# Antibody edits against an 8-oxo-dGTP diphosphatase

The target was an 8-oxo-dGTP diphosphatase from Candidatus Komeilibacteria, possibly one domain of the full protein. The site consisted mostly of loops, with a few strand residues and one from a helix.

Target: MIEHETAQIGQKALILRNGKCLVLEGAAQPGTWDLPGGRINQGENPETALHRELQEELGIKKCTVGETFFYDLWYRPNKTTICLVASFVDIDREDFLMSHEHLQYAWITKEELKNYEFFTPIMSTMIQRAFEYHESKNNGN

Starting antibody Fv: VH: EVQLVQSGAEVKKPGSSVKVSCKASGYTDTSNAIHWVRQAPGQGLEWIGYISLKKGFAKYAQKFQGRVTLTSDKSTSTAYMELSSLRSEDTAVYYCARISGTKRGFNVWGQGTTVTVSS VL: DIQMTQSPSSLSASVGDRVTITCRASEHVDDFVSWYQQKPGKVPKLLIYNAKNLAEGVPSRFSGSGSGTDFTLTISSLQPEDVATYYCQHRYDVPWTFGQGTRLEIK

The predicted pose of the binder on its target:
Amino acid sequence: MIEHETAQIGQKALILRNGKCLVLEGAAQPGTWDLPGGRINQGENPETALHRELQEELGIKKCTVGETFFYDLWYRPNKTTICLVASFVDIDREDFLMSHEHLQYAWITKEELKNYEFFTPIMSTMIQRAFEYHESKNNGN
Amino acid sequence: EVQLVQSGAEVKKPGSSVKVSCKASGYTDTSNAIHWVRQAPGQGLEWIGYISLKKGFAKYAQKFQGRVTLTSDKSTSTAYMELSSLRSEDTAVYYCARISGTKRGFNVWGQGTTVTVSS
Amino acid sequence: DIQMTQSPSSLSASVGDRVTITCRASEHVDDFVSWYQQKPGKVPKLLIYNAKNLAEGVPSRFSGSGSGTDFTLTISSLQPEDVATYYCQHRYDVPWTFGQGTRLEIK
Repeated sequence: MIEHETAQIGQKALILRNGKCLVLEGAAQPGTWDLPGGRINQGENPETALHRELQEELGIKKCTVGETFFYDLWYRPNKTTICLVASFVDIDREDFLMSHEHLQYAWITKEELKNYEFFTPIMSTMIQRAFEYHESKNNGN
Repeated sequence: EVQLVQSGAEVKKPGSSVKVSCKASGYTDTSNAIHWVRQAPGQGLEWIGYISLKKGFAKYAQKFQGRVTLTSDKSTSTAYMELSSLRSEDTAVYYCARISGTKRGFNVWGQGTTVTVSS
Repeated sequence: DIQMTQSPSSLSASVGDRVTITCRASEHVDDFVSWYQQKPGKVPKLLIYNAKNLAEGVPSRFSGSGSGTDFTLTISSLQPEDVATYYCQHRYDVPWTFGQGTRLEIK
């Protein structure tokens, strides 16, 4: 009667530097924004997959992937459900080599977040909570 | 103020090519794509494709793939649409359009460029 | 490609009438639908974005509704200046196809 959920796993990198978060404008829907990252291939190790996506999308060769920070299910009509999994990622360089999947990048502040539409509001929530996490560490830690 | 200004009307023979320009001015920070839309006399709007002004990357509707080439000149903020192997059914007004600000639709349009294909 | 089918193709109504134009997507497009008004000899004007949101400067008699595959543009009380052709468009995936248009006239 009730079937269990199935989903592809999409990993997203929360890259925060100098009080700003890295976001990318998507080529599939110009004017709509995304977080760096992508889907895990079948049989692929999750950390390896996120490194692969960051290299493919931004040309990043060195990064440190943190623990899972946030996840949610993105139910998409006509398309497979994606489980979006966000982790903090530290990078060493900002001279990106952009793939054709994205039209540009931006470093946005918490205040600027309201000016950006994402492919799913889950990504806006991820970013908002990432800013709040950093604020609580600075204030109470 | 965000504006799109297009090149003037063209009259062309079948089998030739046309190149329409669209100069963008004014500020926008949430999209860098210029879209192209055409409208044949008495007909509806038809999406052709878009070009990224910053990257020069373009995507096309399948109907136009192979006949349309979109290019850009970042230094002048100008997008170009070239349509080759012209036929009489390519007679139309060609618009460029873009999203400006937080509105998620084409709220900025060029004035249109009339292309007439006749022998 | 996702097709957008408008209904009706044309209609006539009287000043003060409530007018409804529908748009059906061949696939689910969330709320990524815009509506445009085009008067003869003019460029299209954005009326509604993301299915329900009024664009700047658009009179409040215009409204939009729907999500998924079925979308509606409503004019609550038709005015003479509303004579135009109306188009829906999705922006879910490229190509960003338009509906075929609905011509609106005053009786």

All structures and changes in binding were computed, not measured. H: and L: mark the antibody's heavy and light chains, each numbered sequentially; unprefixed residues belong to the target.

## Around the A27–P30 loop and E25

The first mutant was H:Y50→H + L:D93→N. H:Y50, in CDR-H2, hydrogen-bonded to the A27 backbone and lay against P30 and L103, while L:D93, in CDR-L3, grazed A28. The mutant was predicted to bind much more weakly than the start and had no reliable pose. Histidine may have been too short to replace tyrosine, though the edits were not tested separately.

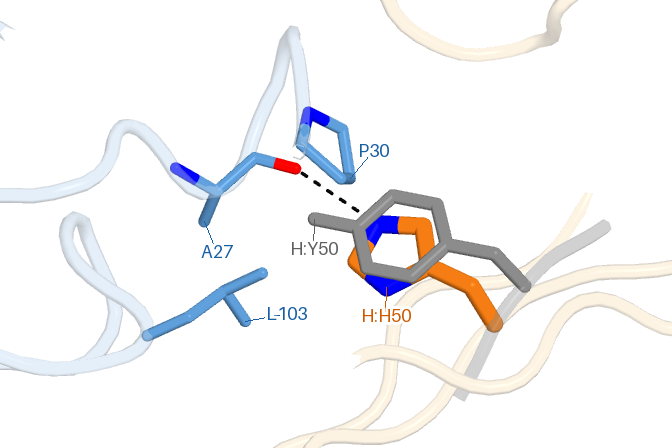
H:Y50→H near A27, P30 and L103, with the old side chain gray, the new one orange and target residues blue. These views use one predicted model apiece and draw its polar contacts as dashes; a bond that most other predictions lack is treated as absent in the text.

H:D29→K + H:S31→G altered CDR-H1, where H:D29 skimmed W33, Q104 and Y116, and H:S31 hydrogen-bonded to E25. The pair was predicted to be very harmful, and no convincing complex emerged. Glycine lacks the hydroxyl that E25 could accept a bond from, but the charge reversal may also have mattered.

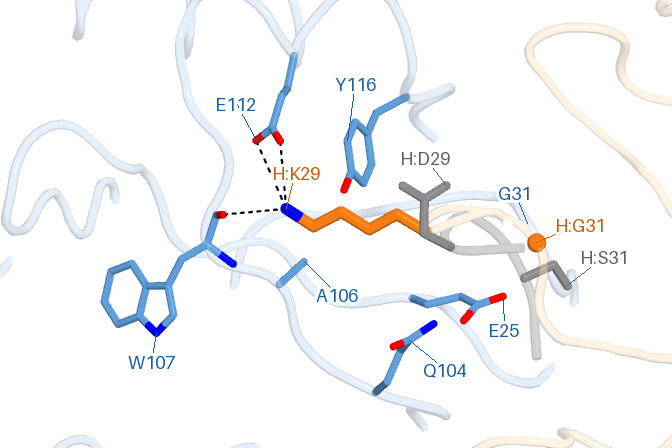
H:D29→K + H:S31→G near E25, Q104 and Y116.

## The light chain at P77 and E117

L:D30→E lengthened a CDR-L1 residue that only just reached P77. This mutant was predicted to bind more tightly and became the running best. The glutamate packed against P77, so its extra methylene probably supplied reach while preserving the charge.

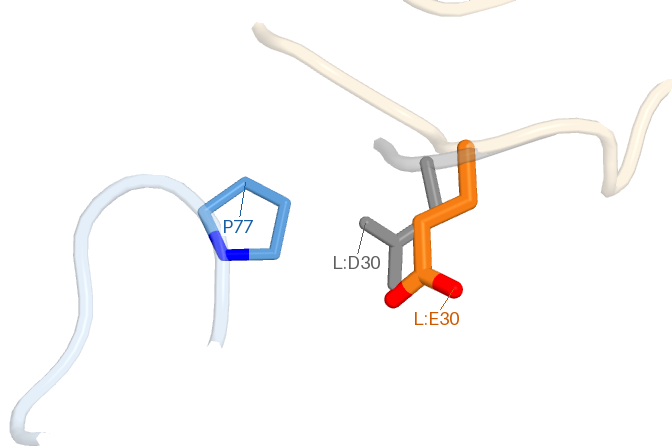
L:D30→E beside P77.

H:R104→H + L:R91→S replaced two arginines, in CDR-H3 and CDR-L3, that both formed salt bridges with E117. L:R91 also hydrogen-bonded to Q29 and T32. Much weaker binding was predicted, and the pose became uncertain. Removing both positive charges at once likely left E117 poorly matched, and serine could hardly span the arginine's hydrogen bonds.

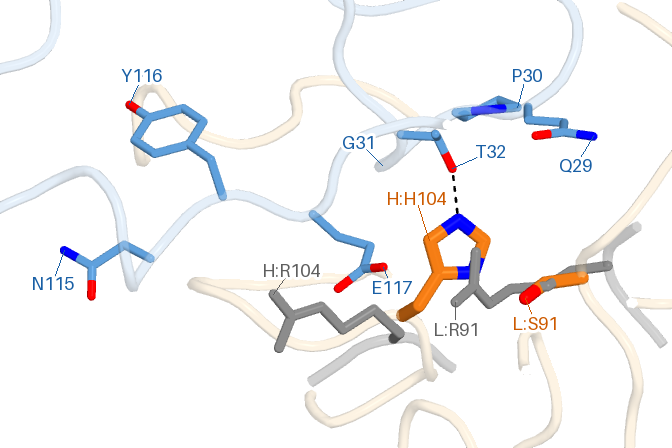
H:R104→H + L:R91→S near Q29, T32 and E117.

## The heavy chain from Y116 to L103

In H:T30→I + H:A33→N, both in CDR-H1, the original threonine made a backbone hydrogen bond to W33 and the alanine rested on P30. The edits were predicted to be helpful, and both entered the running best. H:I30 packed against N115 and Y116, its backbone now bonding to Q104, while H:N33 hydrogen-bonded to E25. Nearby, H:S52 and H:F57 gained contact with L103, whereas H:N32 and H:H35 lost contacts. Added nonpolar packing, the new donor to E25, or both could explain the gain.

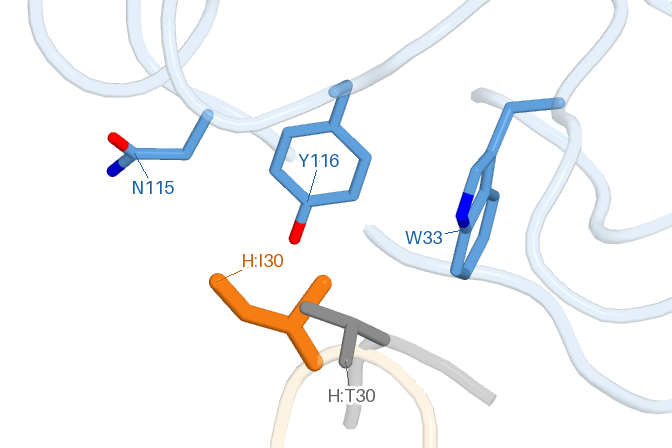
H:T30→I among W33, N115 and Y116.

H:Y50→R + H:K54→D changed the tyrosine spanning A27, P30 and L103, along with a CDR-H2 lysine lying against Q104. The mutant was predicted to bind far more weakly, with no dependable pose. Arginine probably suited the nonpolar P30 and L103 less well than an aromatic ring, although the aspartate could have shared the blame.

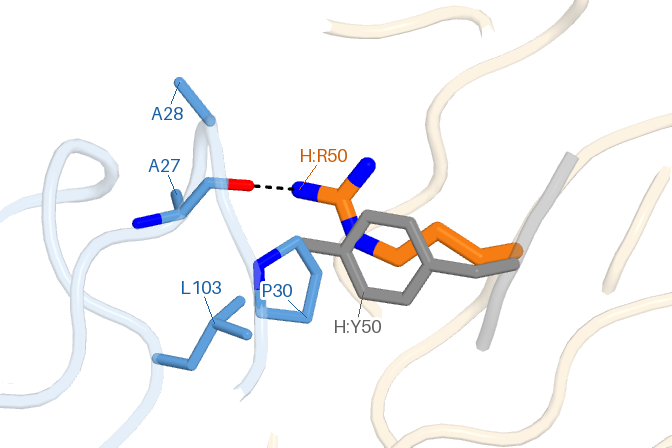
H:Y50→R near A27, P30 and L103.

Next came H:I30→M + H:S52→L, at residues that packed against N115 and Y116, and against L103, respectively. This combination was predicted to be strongly harmful. No trustworthy pose showed why, but leucine may have crowded a space that fitted serine, or flexible methionine may have packed less neatly than isoleucine.

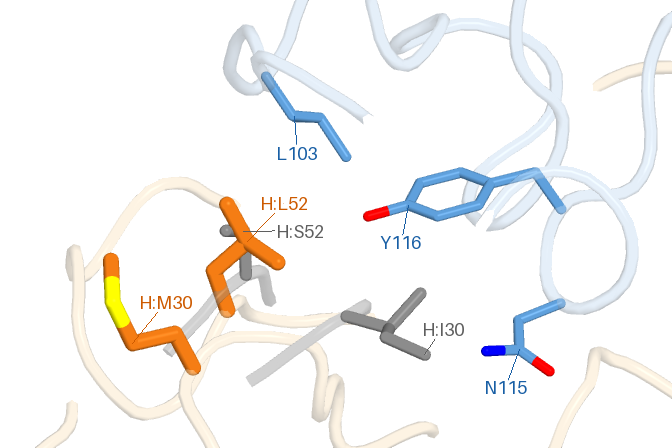
H:I30→M + H:S52→L, overlaid on the running best's pose, with L103, N115 and Y116.

## CDR-H2 and CDR-L3 beside A27 and A28

H:F57→L + L:D93→W exchanged a CDR-H2 ring touching L103 and an aspartate that brushed A28 and Q29. Tighter binding was predicted, and the pair was carried forward. H:L57 contacted both H100 and L103, and L:W93 packed on A28, Q29 and F119. The broad indole plausibly covered surface that aspartate could not, but neither edit was isolated.

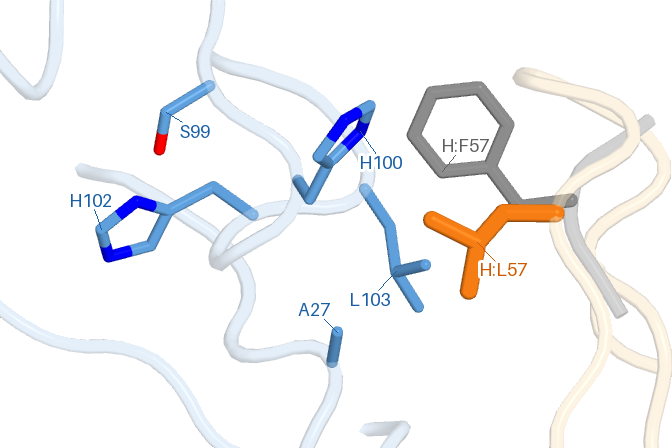
H:F57→L beside H100 and L103.

H:K59→S shortened a lysine that leaned on A27. The edit was predicted to be harmless but brought no gain, so it was not kept. Serine made no lasting contact with the target, suggesting that the lysine's contact contributed little.

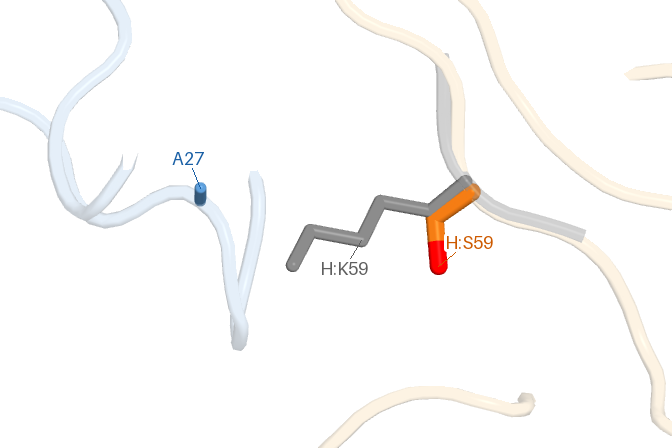
H:K59→S beside A27.

## Around Y116 and E117

H:I30→V + H:R104→T trimmed the isoleucine against W33, N115 and Y116 and removed one arginine paired with E117. The mutant was predicted to bind about as tightly as the running best, which stayed in place. Valine retained W33, Y116 and the backbone bond to Q104. Threonine had no stable target contact, but H:K103 now packed against E117 and L:E27 formed a salt bridge with K79. These contacts, with L:R91 still present, may have covered the loss.

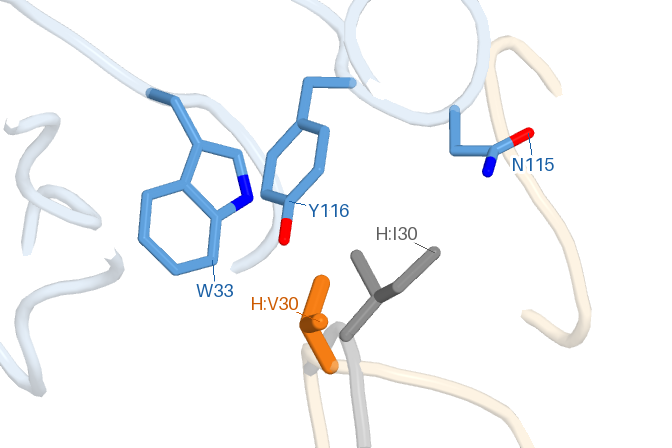
H:I30→V among W33, N115 and Y116.

L:H28→Y + L:F32→R changed two CDR-L1 rings, the first against P77 and the second against Q29 and E117. Predicted binding was essentially unchanged, and neither edit was retained. Tyrosine still touched P77. Arginine formed a salt bridge with E117 and hydrogen bonds to Q29 and the F118 backbone, while L:R91 lost its backbone bond to Q29. That loss, or the cost of stripping water from charged groups, may have offset the new bonds.

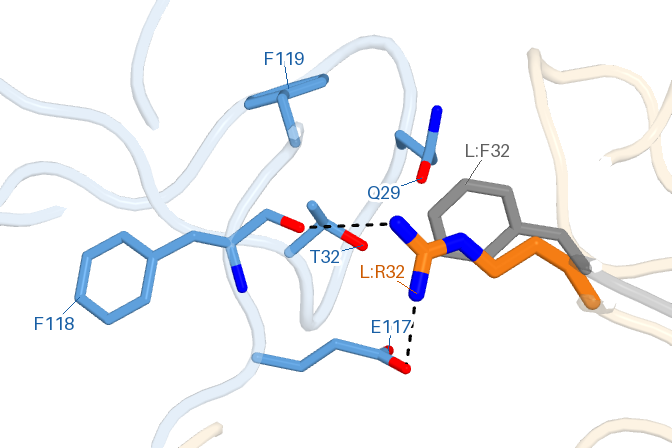
L:F32→R near Q29, E117 and F118.

## E25 and the neighbouring loops

H:S31→N + H:N33→D replaced two hydrogen-bond partners of E25. The mutant was predicted to bind more weakly. H:N31 only grazed E25, G31 and W33, and H:D33 put a negative charge close to the glutamate. The lost bonds and repulsion probably outweighed a new hydrogen bond from H:K54 to Q104.

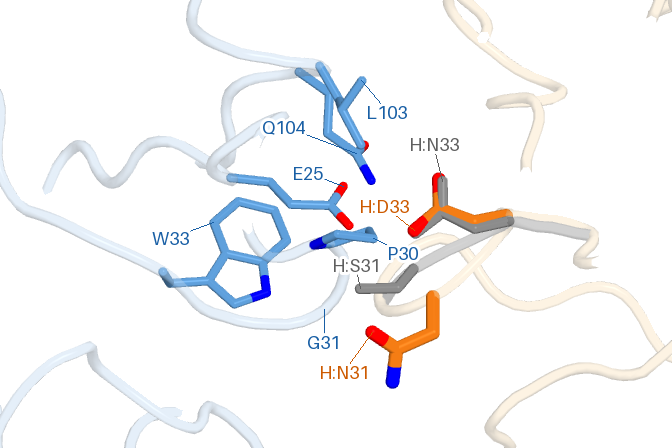
H:S31→N + H:N33→D around E25, G31 and W33.

H:Y50→F + L:F32→I removed the hydroxyl from the tyrosine bonded to A27 and the ring lying against Q29 and E117. Together they were predicted to be harmful. H:F50 kept its packing on P30 and L103 but lost the hydrogen bond, and L:I32 scarcely reached its neighbours. Bonds from L:N50 to E117 and from the L:R91 backbone to Q29 also disappeared, so losses on either chain could have been responsible.

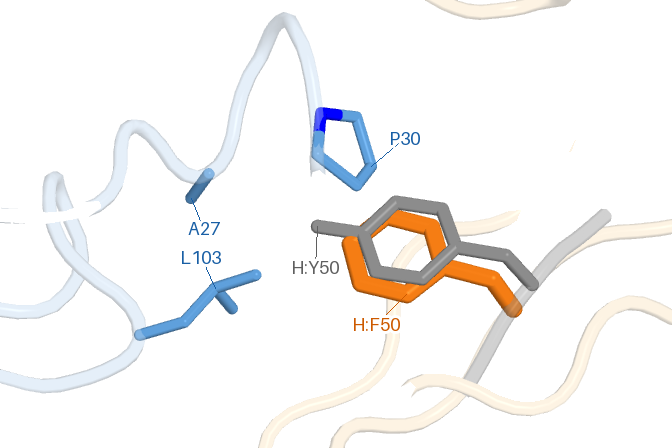
H:Y50→F near A27, P30 and L103.

## The edge near W74 and K79

L:E30→D + L:Y92→L restored the original aspartate and changed a CDR-L3 tyrosine. By then L:E30 only brushed W74, and L:Y92 lightly touched A28, Q29 and K79. The pair was predicted to be neutral and was not adopted. Aspartate made no persistent contact, and leucine still grazed A28 and Q29. Both positions appeared peripheral in this background, despite the glutamate's earlier benefit.

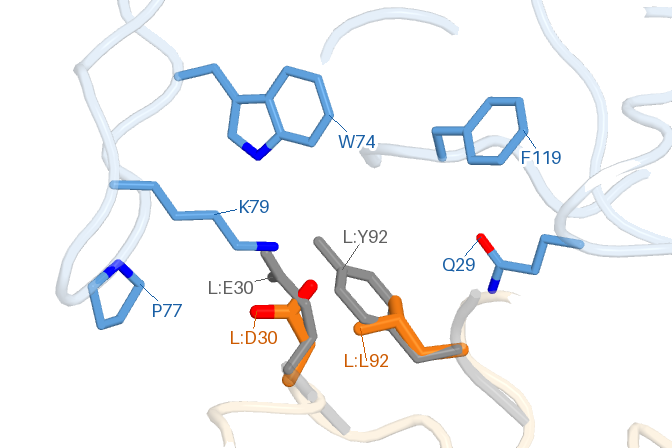
L:E30→D + L:Y92→L near Q29, W74 and K79.

## The whole interface

The best design overall carried H:T30→I + H:A33→N + H:F57→L + L:D30→E + L:D93→W. It was predicted to bind much more tightly than the start, with a confidently modelled interface.

Final Fv: VH: EVQLVQSGAEVKKPGSSVKVSCKASGYTDISNNIHWVRQAPGQGLEWIGYISLKKGLAKYAQKFQGRVTLTSDKSTSTAYMELSSLRSEDTAVYYCARISGTKRGFNVWGQGTTVTVSS VL: DIQMTQSPSSLSASVGDRVTITCRASEHVEDFVSWYQQKPGKVPKLLIYNAKNLAEGVPSRFSGSGSGTDFTLTISSLQPEDVATYYCQHRYWVPWTFGQGTRLEIK

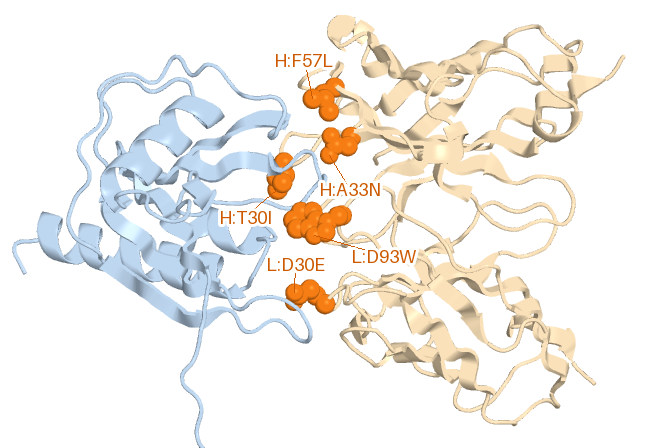
The final complex, with the target pale blue, the binder pale orange and side chains that differ from the start as orange spheres.

Most edits came in pairs, so single-position preferences remained inferences. The predictions favored tyrosine at H:50, with its ring on P30 and L103 and its hydroxyl available to the A27 backbone. They favored neutral hydrogen-bond donors facing E25, namely serine at H:31 and asparagine at H:33, and positive charge near E117, where L:R91 remained in every mutant that held its pose.

Around these, the preferred packing came from isoleucine or valine at H:30 against W33 and Y116, leucine at H:57 against H100 and L103, and tryptophan at L:93 against A28, Q29 and F119. Phenylalanine or arginine appeared to suit L:32, while H:59, L:28 and L:92 tolerated the changes tried. The predictions argued against placing an acid beside E25, removing both arginines at E117, replacing H:Y50 and, more tentatively, adding bulk at H:52.